The surface this binder covers on prefoldin subunit alpha from Nitrososphaerota is mostly helical, with nonpolar side chains set among charged ones and a short stretch of strand at one edge. The binder is a 64-residue minibinder with three helices. All structures and binding effects described here are computed, and none is measured.

Target sequence: MPLLEVWAMATREQLARAVAELQIIEQIVNEFQLRIATLDAALREHENAISIIEEMKRSGGGMEVLIPIGGGNFVHGTITSTEKMEVSVGAGVVVTKSLEEGHQIILKRKDELVRVKEAYLQRLQEHLNRAAELRRLLESARTE

Starting binder sequence: SKKEELIEVFRALAKGFTPEQKEQFEELMKKNKDADEKEFEKLIKKFLAKMFESLDEKAKKILQ

Predicted complex (target, then binder):
Amino acid sequence: MPLLEVWAMATREQLARAVAELQIIEQIVNEFQLRIATLDAALREHENAISIIEEMKRSGGGMEVLIPIGGGNFVHGTITSTEKMEVSVGAGVVVTKSLEEGHQIILKRKDELVRVKEAYLQRLQEHLNRAAELRRLLESARTE
Amino acid sequence: SKKEELIEVFRALAKGFTPEQKEQFEELMKKNKDADEKEFEKLIKKFLAKMFESLDEKAKKILQ
């Protein structure tokens, strides 16, 4: 009788700890997912910039583009020069670069963002794996 | 006690920490062994925020 009571108490403590751990992991997972979504948006912006630069190199200019004017609205424009571009260097400052130099800068930034996103995804997966273990433990403890 | 339960939960979570994070967590626990439950909860929240700090700094530098 006393040994069964101690065993039963330890089992309840294990399950309570698993629930508490799972709740914390769910918060951690949400934080990673928010950061990954921000990186995905930034990656899409960089991919779009790269696509436009590559078309400028192919066409030599004269291509029609959509220019964002705010609020999700666009106007039509034509690229008139393909020799140079303005590259952001932080703090609201832009620097004139050759098209090829700008291309390489933006490619490098995209690659760096991919690496950071991959690091977030790796950490997220580790927490998801632990959450799956805890859910399986809690499911198996449901008496049948 | 509630503090001891939180410590046990965090040691279980440490399986997902990097070796550096595990060392930082254990050092934090040693330095604050006398902290009450409220102080301990604040320390744990601060430690969780640090899990993202390195990657958040890298992302911030790229995005400027």
């Amino acid at each position: 009788m006393p040994l069964l009571e101690v065993w039963a108490m330890a089992t309840r403590e294990q399950l309570a700890r698993a629930v508490a751990e799972l709740q914390i992991i769910e918060q951690i997972v949400n934080e990673f997912q928010l950061r990954i979504a921000t990186l995905d948006a930034a990656l899409r912006e960089h991919e779009n910039a790269i696509s436009i630069i590559e078309e400028m190199k192919r066409s030599g200019g004269g291509m029609e583009v959509l220019i964002p004017i705010g609020g999700g609205n666009f106007v039509h424009g034509t690229i008139t020069s393909t020799e140079k571009m303005e590259v952001s260097v932080g703090a609201g400052v832009v620097v004139t670069k050759s098209l090829e130099e700008g291309h390489q800068i933006i490619l490098k930034r995209k690659d760096e963002l991919v690496r950071v996103k991959e690091a977030y995804l790796q950490r997220l997966q580790e927490h998801l794996n632990r959450a799956a273990e805890l859910r399986r433990l809690l499911e198996s403890a449901r008496t049948e | 006690s509630k503090k001891e339960e939180l410590i046990e939960v965090f040691r279980a979570l440490a399986k997902g920490f990097t070796p550096e994070q595990k060392e930082q967590f254990e050092e934090l626990m040693k330095k604050n062994k006398d902290a009450d439950e409220k102080e301990f909860e604040k320390l744990i929240k601060k430690f969780l925020a640090k899990m993202f700090e390195s990657l958040d700094e890298k992302a911030k530098k790229i995005l400027q």

In the starting model, the binder's Val9 and Leu13 lie against the target's Glu21, with Leu13 also reaching Ile24 and Ile25. Binder Gly16 and Gln21 hydrogen-bond to target Arg123. Along the binder's third helix, Leu48, Phe52, Leu55 and Asp56 cover the target around Ile28, Phe32, Arg35 and Tyr120, and the last residues reach target Leu113 and Val89. Each round applies mutations to the current lead, initially this starting design.

Round 1 tests L63F, and the binder is predicted to be looser than the current lead. Leu63, at the end of the binder's third helix, rests on target Leu113. With phenylalanine there is no reliable pose, so its contacts cannot be read. The rigid ring may be too bulky for a site that accommodates leucine, and Leu63 stays.

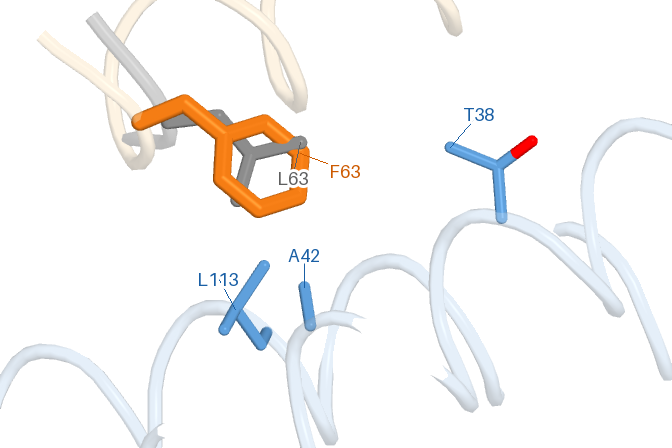
L63F beside target Thr38, Ala42 and Leu113, with the old side chain in gray, the new one in orange and target residues in blue. Here and below, any dashes link polar atoms that lie close in one sampled model; the text goes by what most predictions agree on, which may be fewer bonds.

Round 2 evaluates G16M, which is predicted to help binding greatly. Gly16, in the binder's first helix, offers only a backbone hydrogen bond to target Arg123. Methionine keeps that bond and lays a side chain against target Ile25, His127 and Arg130. Binder Phe10 and Met51 also pick up target Ile24 and Ile28, respectively. The flexible, nonpolar chain probably fills space that glycine leaves empty between the target's helices. This variant becomes the current lead.

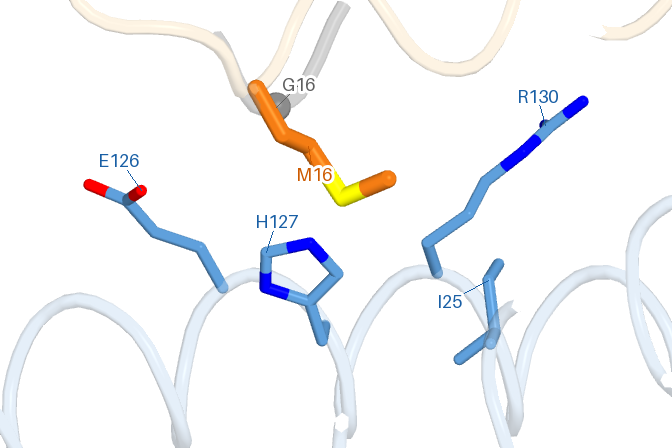
G16M with target Ile25, Glu126, His127 and Arg130.

Round 3 sets L48W+F52E against the current lead, and the predicted advantage goes to the lead by a wide margin. In the lead, binder Leu48 only grazes target Ile24 and Ile28, while Phe52 lies across target Glu31, Phe32 and Arg35. The variant cannot be placed with confidence. Swapping an aromatic ring for a negative charge near target Glu31 could be costly, as could the bulk of tryptophan, but the effects are not separable. Both mutations are dropped.

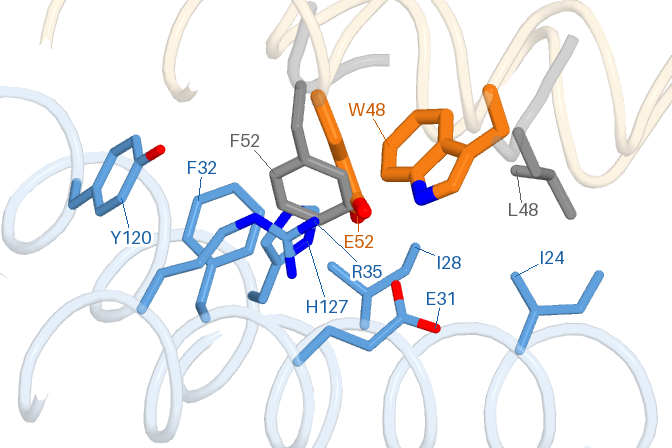
F52E and L48W with target Ile24, Ile28, Glu31, Phe32, Arg35, Tyr120 and His127.

Round 4 introduces L13Y+A59M+I62L, giving a binder computed to be looser than the current lead. Binder Tyr13 gives up leucine's contact with target Ile24 but reaches Ile28, His127 and Arg130, hydrogen-bonding to the histidine. Binder Met59 settles on target Leu39, which alanine hardly reaches. Near the binder's end, Leu62 lacks isoleucine's contact with target Arg109, and Leu63 leaves target Leu113. The new contacts apparently do not repay those lost, and the lead is unchanged.

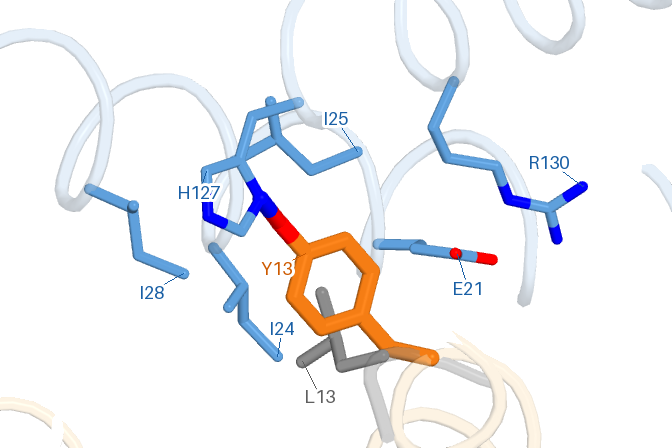
L13Y with target Glu21, Ile24, Ile25, Ile28, His127 and Arg130.

Round 5 evaluates F52Y, which is expected to hurt binding. Binder Phe52 contacts target Glu31, Phe32 and Arg35, whereas tyrosine keeps only Phe32, and binder Met51 loses target Ile28. The added hydroxyl needs both room and a polar partner, and it may displace the ring from its seat. Phe52 is retained.

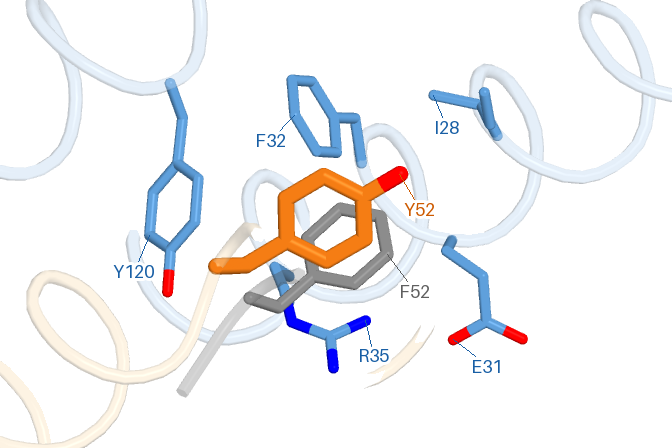
F52Y with target Ile28, Glu31, Phe32, Arg35 and Tyr120.

Round 6 compares Q21K+L48W+L55I with the current lead, and the prediction strongly favors the lead. The binder adopts a different pose. Its residue 21 moves from the vicinity of target Arg123 to a salt bridge with Glu26, and residue 48 moves from target Ile24 and Ile28 to Val19 and Leu138. Binder residue 55 leaves target Ala119 and Tyr120 for Leu22 and Glu26. These contacts suggest that the original fit is disrupted, though no single mutation can be blamed. None is kept.

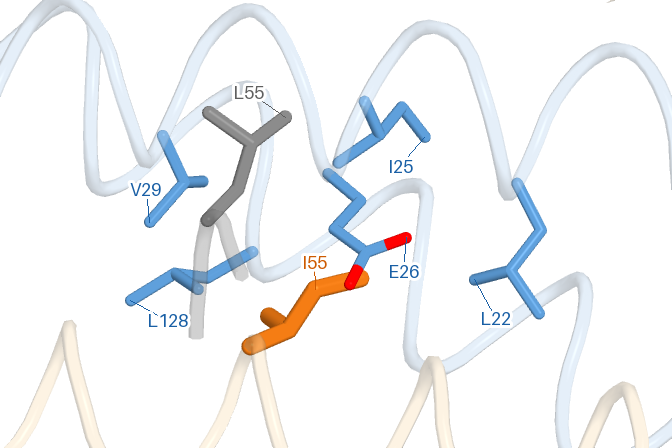
L55I with target Leu22, Ile25, Glu26, Val29 and Leu128, the old binder being superposed on the new pose.

Round 7 tests A14V+F40L+L55M, and the binder is predicted to be tighter than the current lead. Binder positions 14 and 40 have no lasting target contact before or after. In the third helix, Leu55 lies on target Ala119 and Tyr120, while Met55 spans Phe32 and Tyr120 and adds a backbone hydrogen bond to the latter. Binder Phe17 gains target Ile28 and His127, although Phe10, Met51 and Asp56 lose packing. Methionine often sits well against aromatic rings, a plausible source of the gain, but the other mutations may contribute. All three enter the current lead.

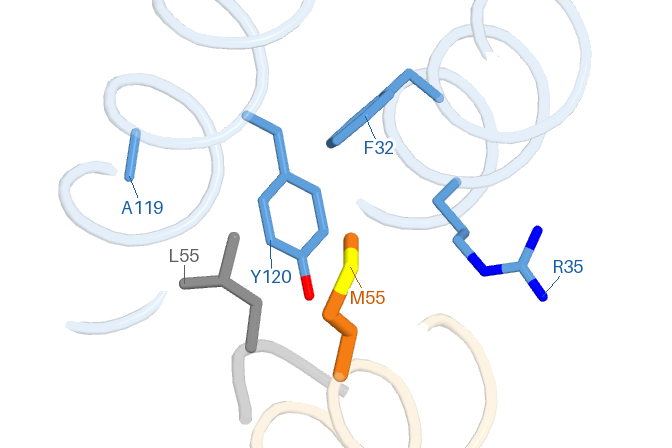
L55M with target Phe32, Arg35, Ala119 and Tyr120.

Round 8 evaluates V9A+F10M+L48I, which is predicted to weaken binding. Binder Val9 covers target Arg17, Ala20 and Glu21, and the shorter alanine no longer reaches Arg17. Binder Met10 gains target Ile24, and Ile48 adds target Gln27 to the existing Ile28 contact. Meanwhile, binder Met16 loses target Arg130 and Phe17 loses target Ile28. The first helix may sit less well overall, though the responsible mutation is unclear. The lead stands.

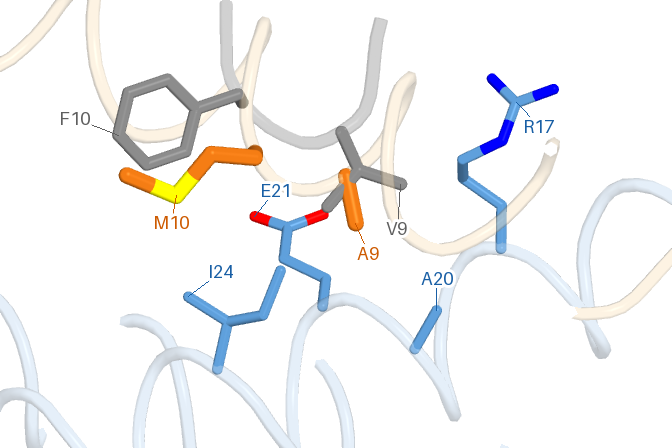
V9A and F10M with target Arg17, Ala20, Glu21 and Ile24.

Round 9 matches V9A+K22Q against the current lead, and the computed result is roughly a tie. Binder Ala9 again loses target Arg17, while position 22 in the second helix makes no regular target contact with either side chain. Binder Glu8 now lies against Arg17, and Phe10 and Met55 gain target Ile24 and Arg123, respectively. These gains may offset the smaller side chain and Phe17's loss of target Ile28 and His127. Neither mutation is carried forward.

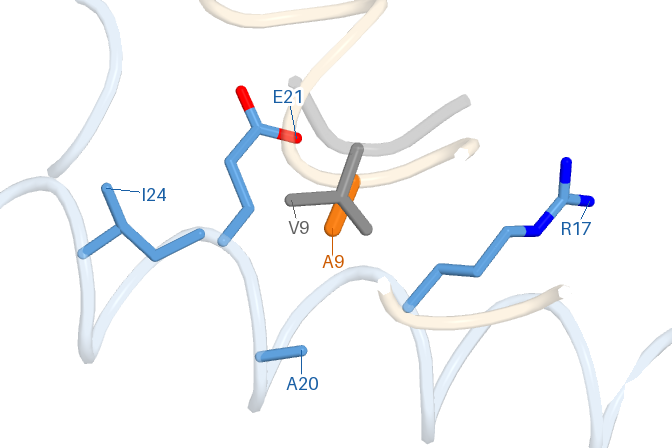
V9A with target Arg17, Ala20, Glu21 and Ile24.

Round 10 introduces A12V+M16S, giving a binder predicted to be much looser than the current lead. Binder position 12 only skims target Glu21 and Arg130 as either alanine or valine. Binder Ser16 makes a backbone hydrogen bond to target Arg123 but lacks methionine's packing on His127 and Arg130. Binder Phe17 loses its contacts, and Gln21 its hydrogen bond to target Arg123. Together with round 2, this suggests that a small residue leaves the site at 16 underfilled, although A12V is not tested separately. The pair is discarded.

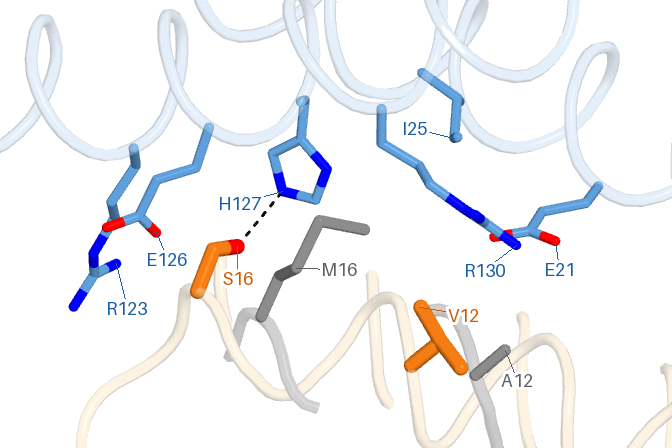
M16S and A12V with target Glu21, Ile25, Arg123, Glu126, His127 and Arg130.

Round 11 evaluates A12Y+F17Y+Q64P, which is expected to hurt binding. Binder Tyr12 makes little contact despite its size. In the loop after the first helix, Tyr17 exchanges phenylalanine's packing on target Ile28 and His127 for a Phe32 contact and a hydrogen bond to His127. The binder's terminal Pro64 keeps glutamine's contacts with target Val89 and Arg109. Binder Val9, Leu13 and Met16 each lose some packing, so the tyrosines may be unsettling the first helix. The lead is unchanged.

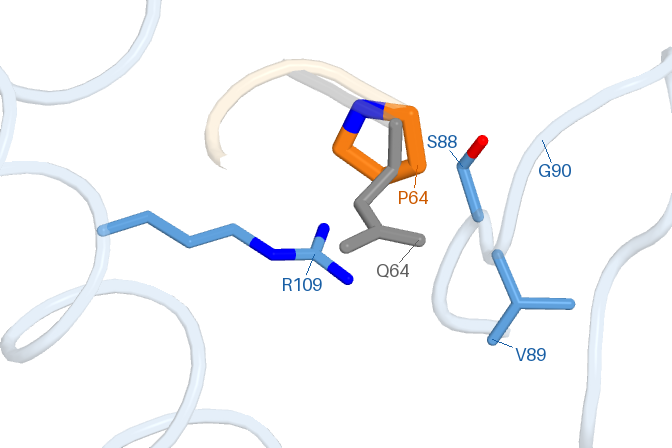
Q64P with target Ser88, Val89, Gly90 and Arg109.

Round 12 sets K31E+I44M against the current lead, and the predicted advantage goes to the variant. Binder positions 31 and 44, in the second and third helices, make no persistent target contact before or after, and binder Phe17 even loses its packing on target Ile28 and His127. The contacts do not explain the gain, which might arise from the binder's internal packing or overall charge. Both mutations join the current lead.

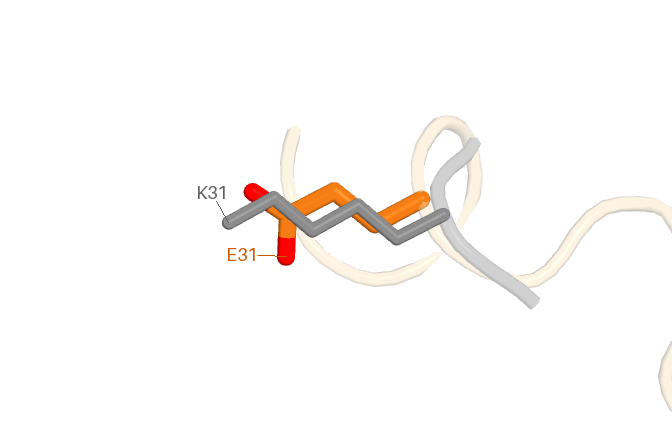
K31E on the binder, with no target residue near enough to be drawn.

Round 13 tests F17W+Q64R, and the binder is computed to be far looser than the current lead. Binder Phe17 only brushes target Arg123 and His127, whereas tryptophan lies against the arginine and hydrogen-bonds to the histidine. Binder Arg64 keeps glutamine's contacts with target Val89 and Arg109 but brings a positive charge close to that arginine. Repulsion may outweigh the new contacts, or the larger ring may carry its own cost. Neither mutation is kept.

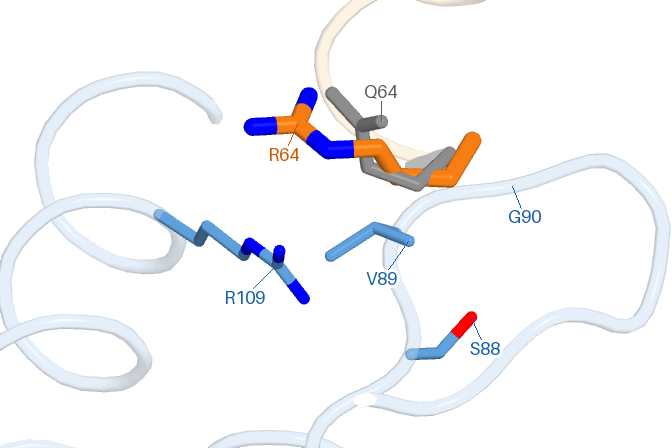
Q64R with target Ser88, Val89, Gly90 and Arg109.

Round 14 evaluates A12S+E20K+L48I, which is predicted to hurt binding severely. Binder position 12 remains marginal, position 20 still has no regular partner, and Ile48 contacts target Ile28 just as leucine does. Binder Gln21 loses its hydrogen bond to target Arg123, while Asp56 gains hydrogen bonds to target Tyr120. These shifts hardly account for so large a drop. Serine and isoleucine favor helices less than the residues they replace, and Lys20 adds positive charge toward an arginine-rich site, so several causes are possible. The lead stands.

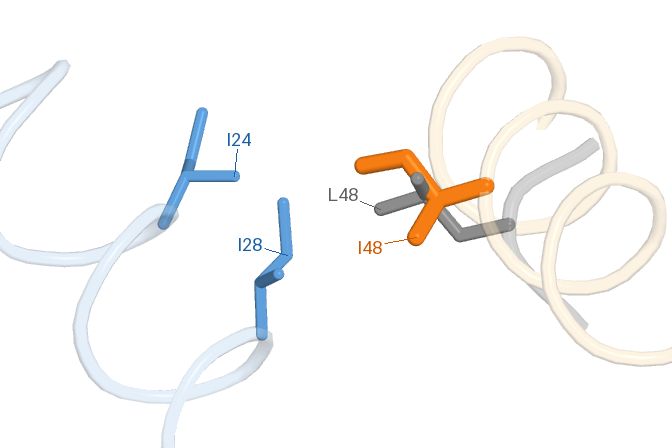
L48I with target Ile24 and Ile28.

Round 15 compares F10Y+F52Y with the current lead, and the prediction favors the lead by a wide margin. Binder Tyr10 rests more fully on target Ile24 than phenylalanine does. Binder Tyr52 keeps target Phe32 but leaves Ile28, Glu31 and Arg35 for Arg123 and a hydrogen bond to His127. Binder Met16 loses target Ile25, and Gln21 and Met55 lose their hydrogen bonds. As in round 5, the hydroxyl seems to draw the ring out of place, though F10Y may add to the loss. Both are dropped.

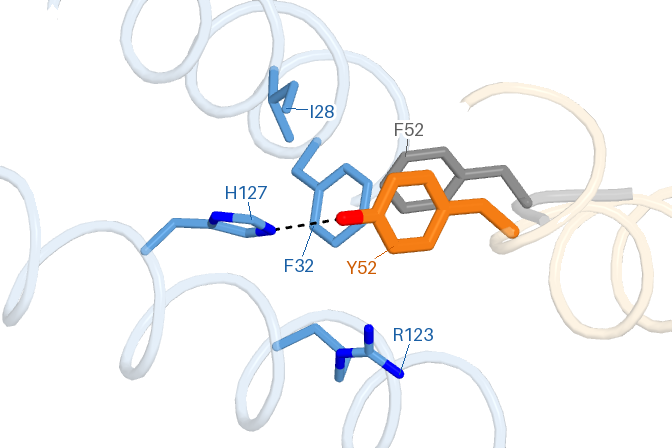
F52Y with target Ile28, Phe32, Arg123 and His127, the old binder being superposed on the new pose.

Round 16 tests V9A alone, giving a binder predicted to be looser than the current lead. Binder Ala9 keeps target Ala20 and Glu21 but loses Arg17. Binder Glu5 also loses its salt bridge to Arg17, and Met16 leaves target Ile25. Valine probably helps seat this end of the first helix. The tie in round 9, with K22Q and an earlier lead, suggests that its value depends on the surrounding sequence. Val9 stays.

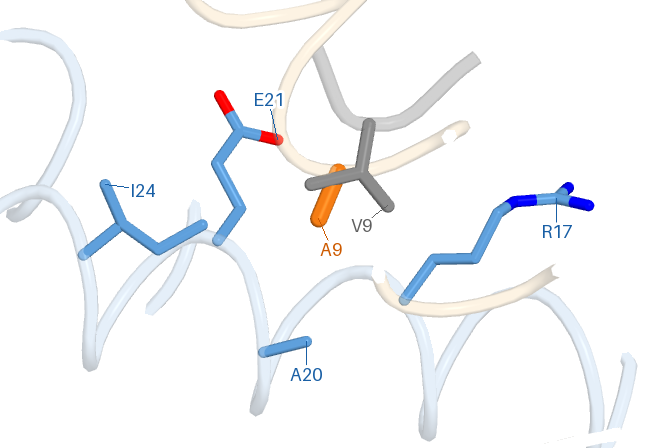
V9A with target Arg17, Ala20, Glu21 and Ile24.

Round 17 evaluates F10T+Q64T, which is expected to weaken binding greatly. In the lead, binder Phe10 makes only slight contact with target Ile24, and Gln64 lies on target Val89 and Arg109. No dependable pose emerges for the variant. Phe10 may support the binder's own core, and threonine may be too short at the terminus, but neither idea can be checked against contacts. The mutations are not kept.

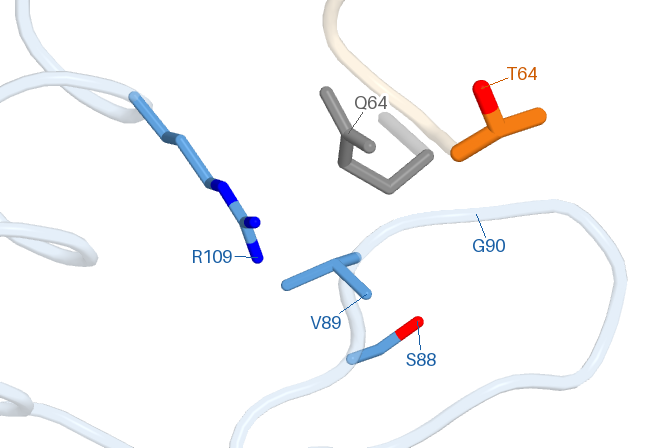
Q64T with target Ser88, Val89, Gly90 and Arg109.

The best design overall is the lead from round 12, carrying A14V+G16M+K31E+F40L+I44M+L55M. It is predicted to bind far better than the starting design, and its interface is modelled with confidence.

Final binder sequence: SKKEELIEVFRALVKMFTPEQKEQFEELMKENKDADEKELEKLMKKFLAKMFESMDEKAKKILQ

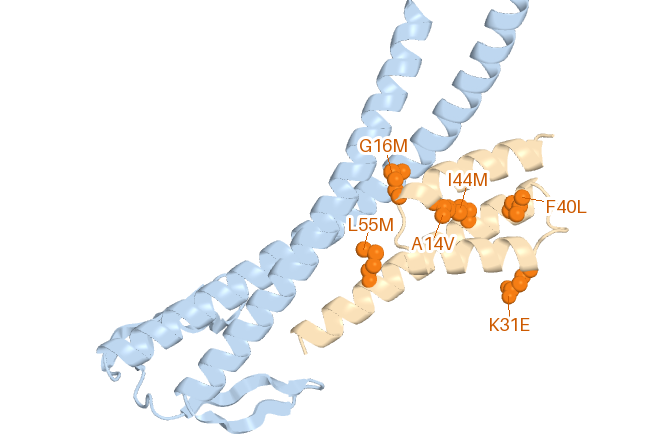
The whole final complex, with the target in pale blue, the binder in pale orange and the side chains that differ from the start as orange spheres.

On this target, the predictions favor nonpolar side chains that fit along and between the helices. The clearest case is a long, flexible methionine at binder position 16, against target Ile25, His127 and Arg130. Phenylalanine suits binder position 52, over target Ile28, Glu31, Phe32 and Arg35. Methionine at binder position 55 fits between target Phe32 and Tyr120, though it is tested only with other mutations. The binder's Val9, Leu13, Leu48, Ile62 and Leu63 supply the surrounding aliphatic packing. At the edges, the favored design keeps binder Glu5 and Asp56 in salt bridges with target Arg17 and Arg35, Gln21 hydrogen-bonded to target Arg123, and a neutral Gln64 beside target Val89 and Arg109.

The predictions disfavor a small residue at binder position 16, tyrosine at 52, phenylalanine at 63 and, in the final sequence, alanine at 9. On the weaker evidence of combined mutations, they also disfavor tryptophan at binder position 48, a negative charge at 52 and a positive charge next to target Arg109. New hydrogen bonds to target His127 appear only in variants predicted to bind less well, so the models favor preserving the nonpolar fit over adding such a bond.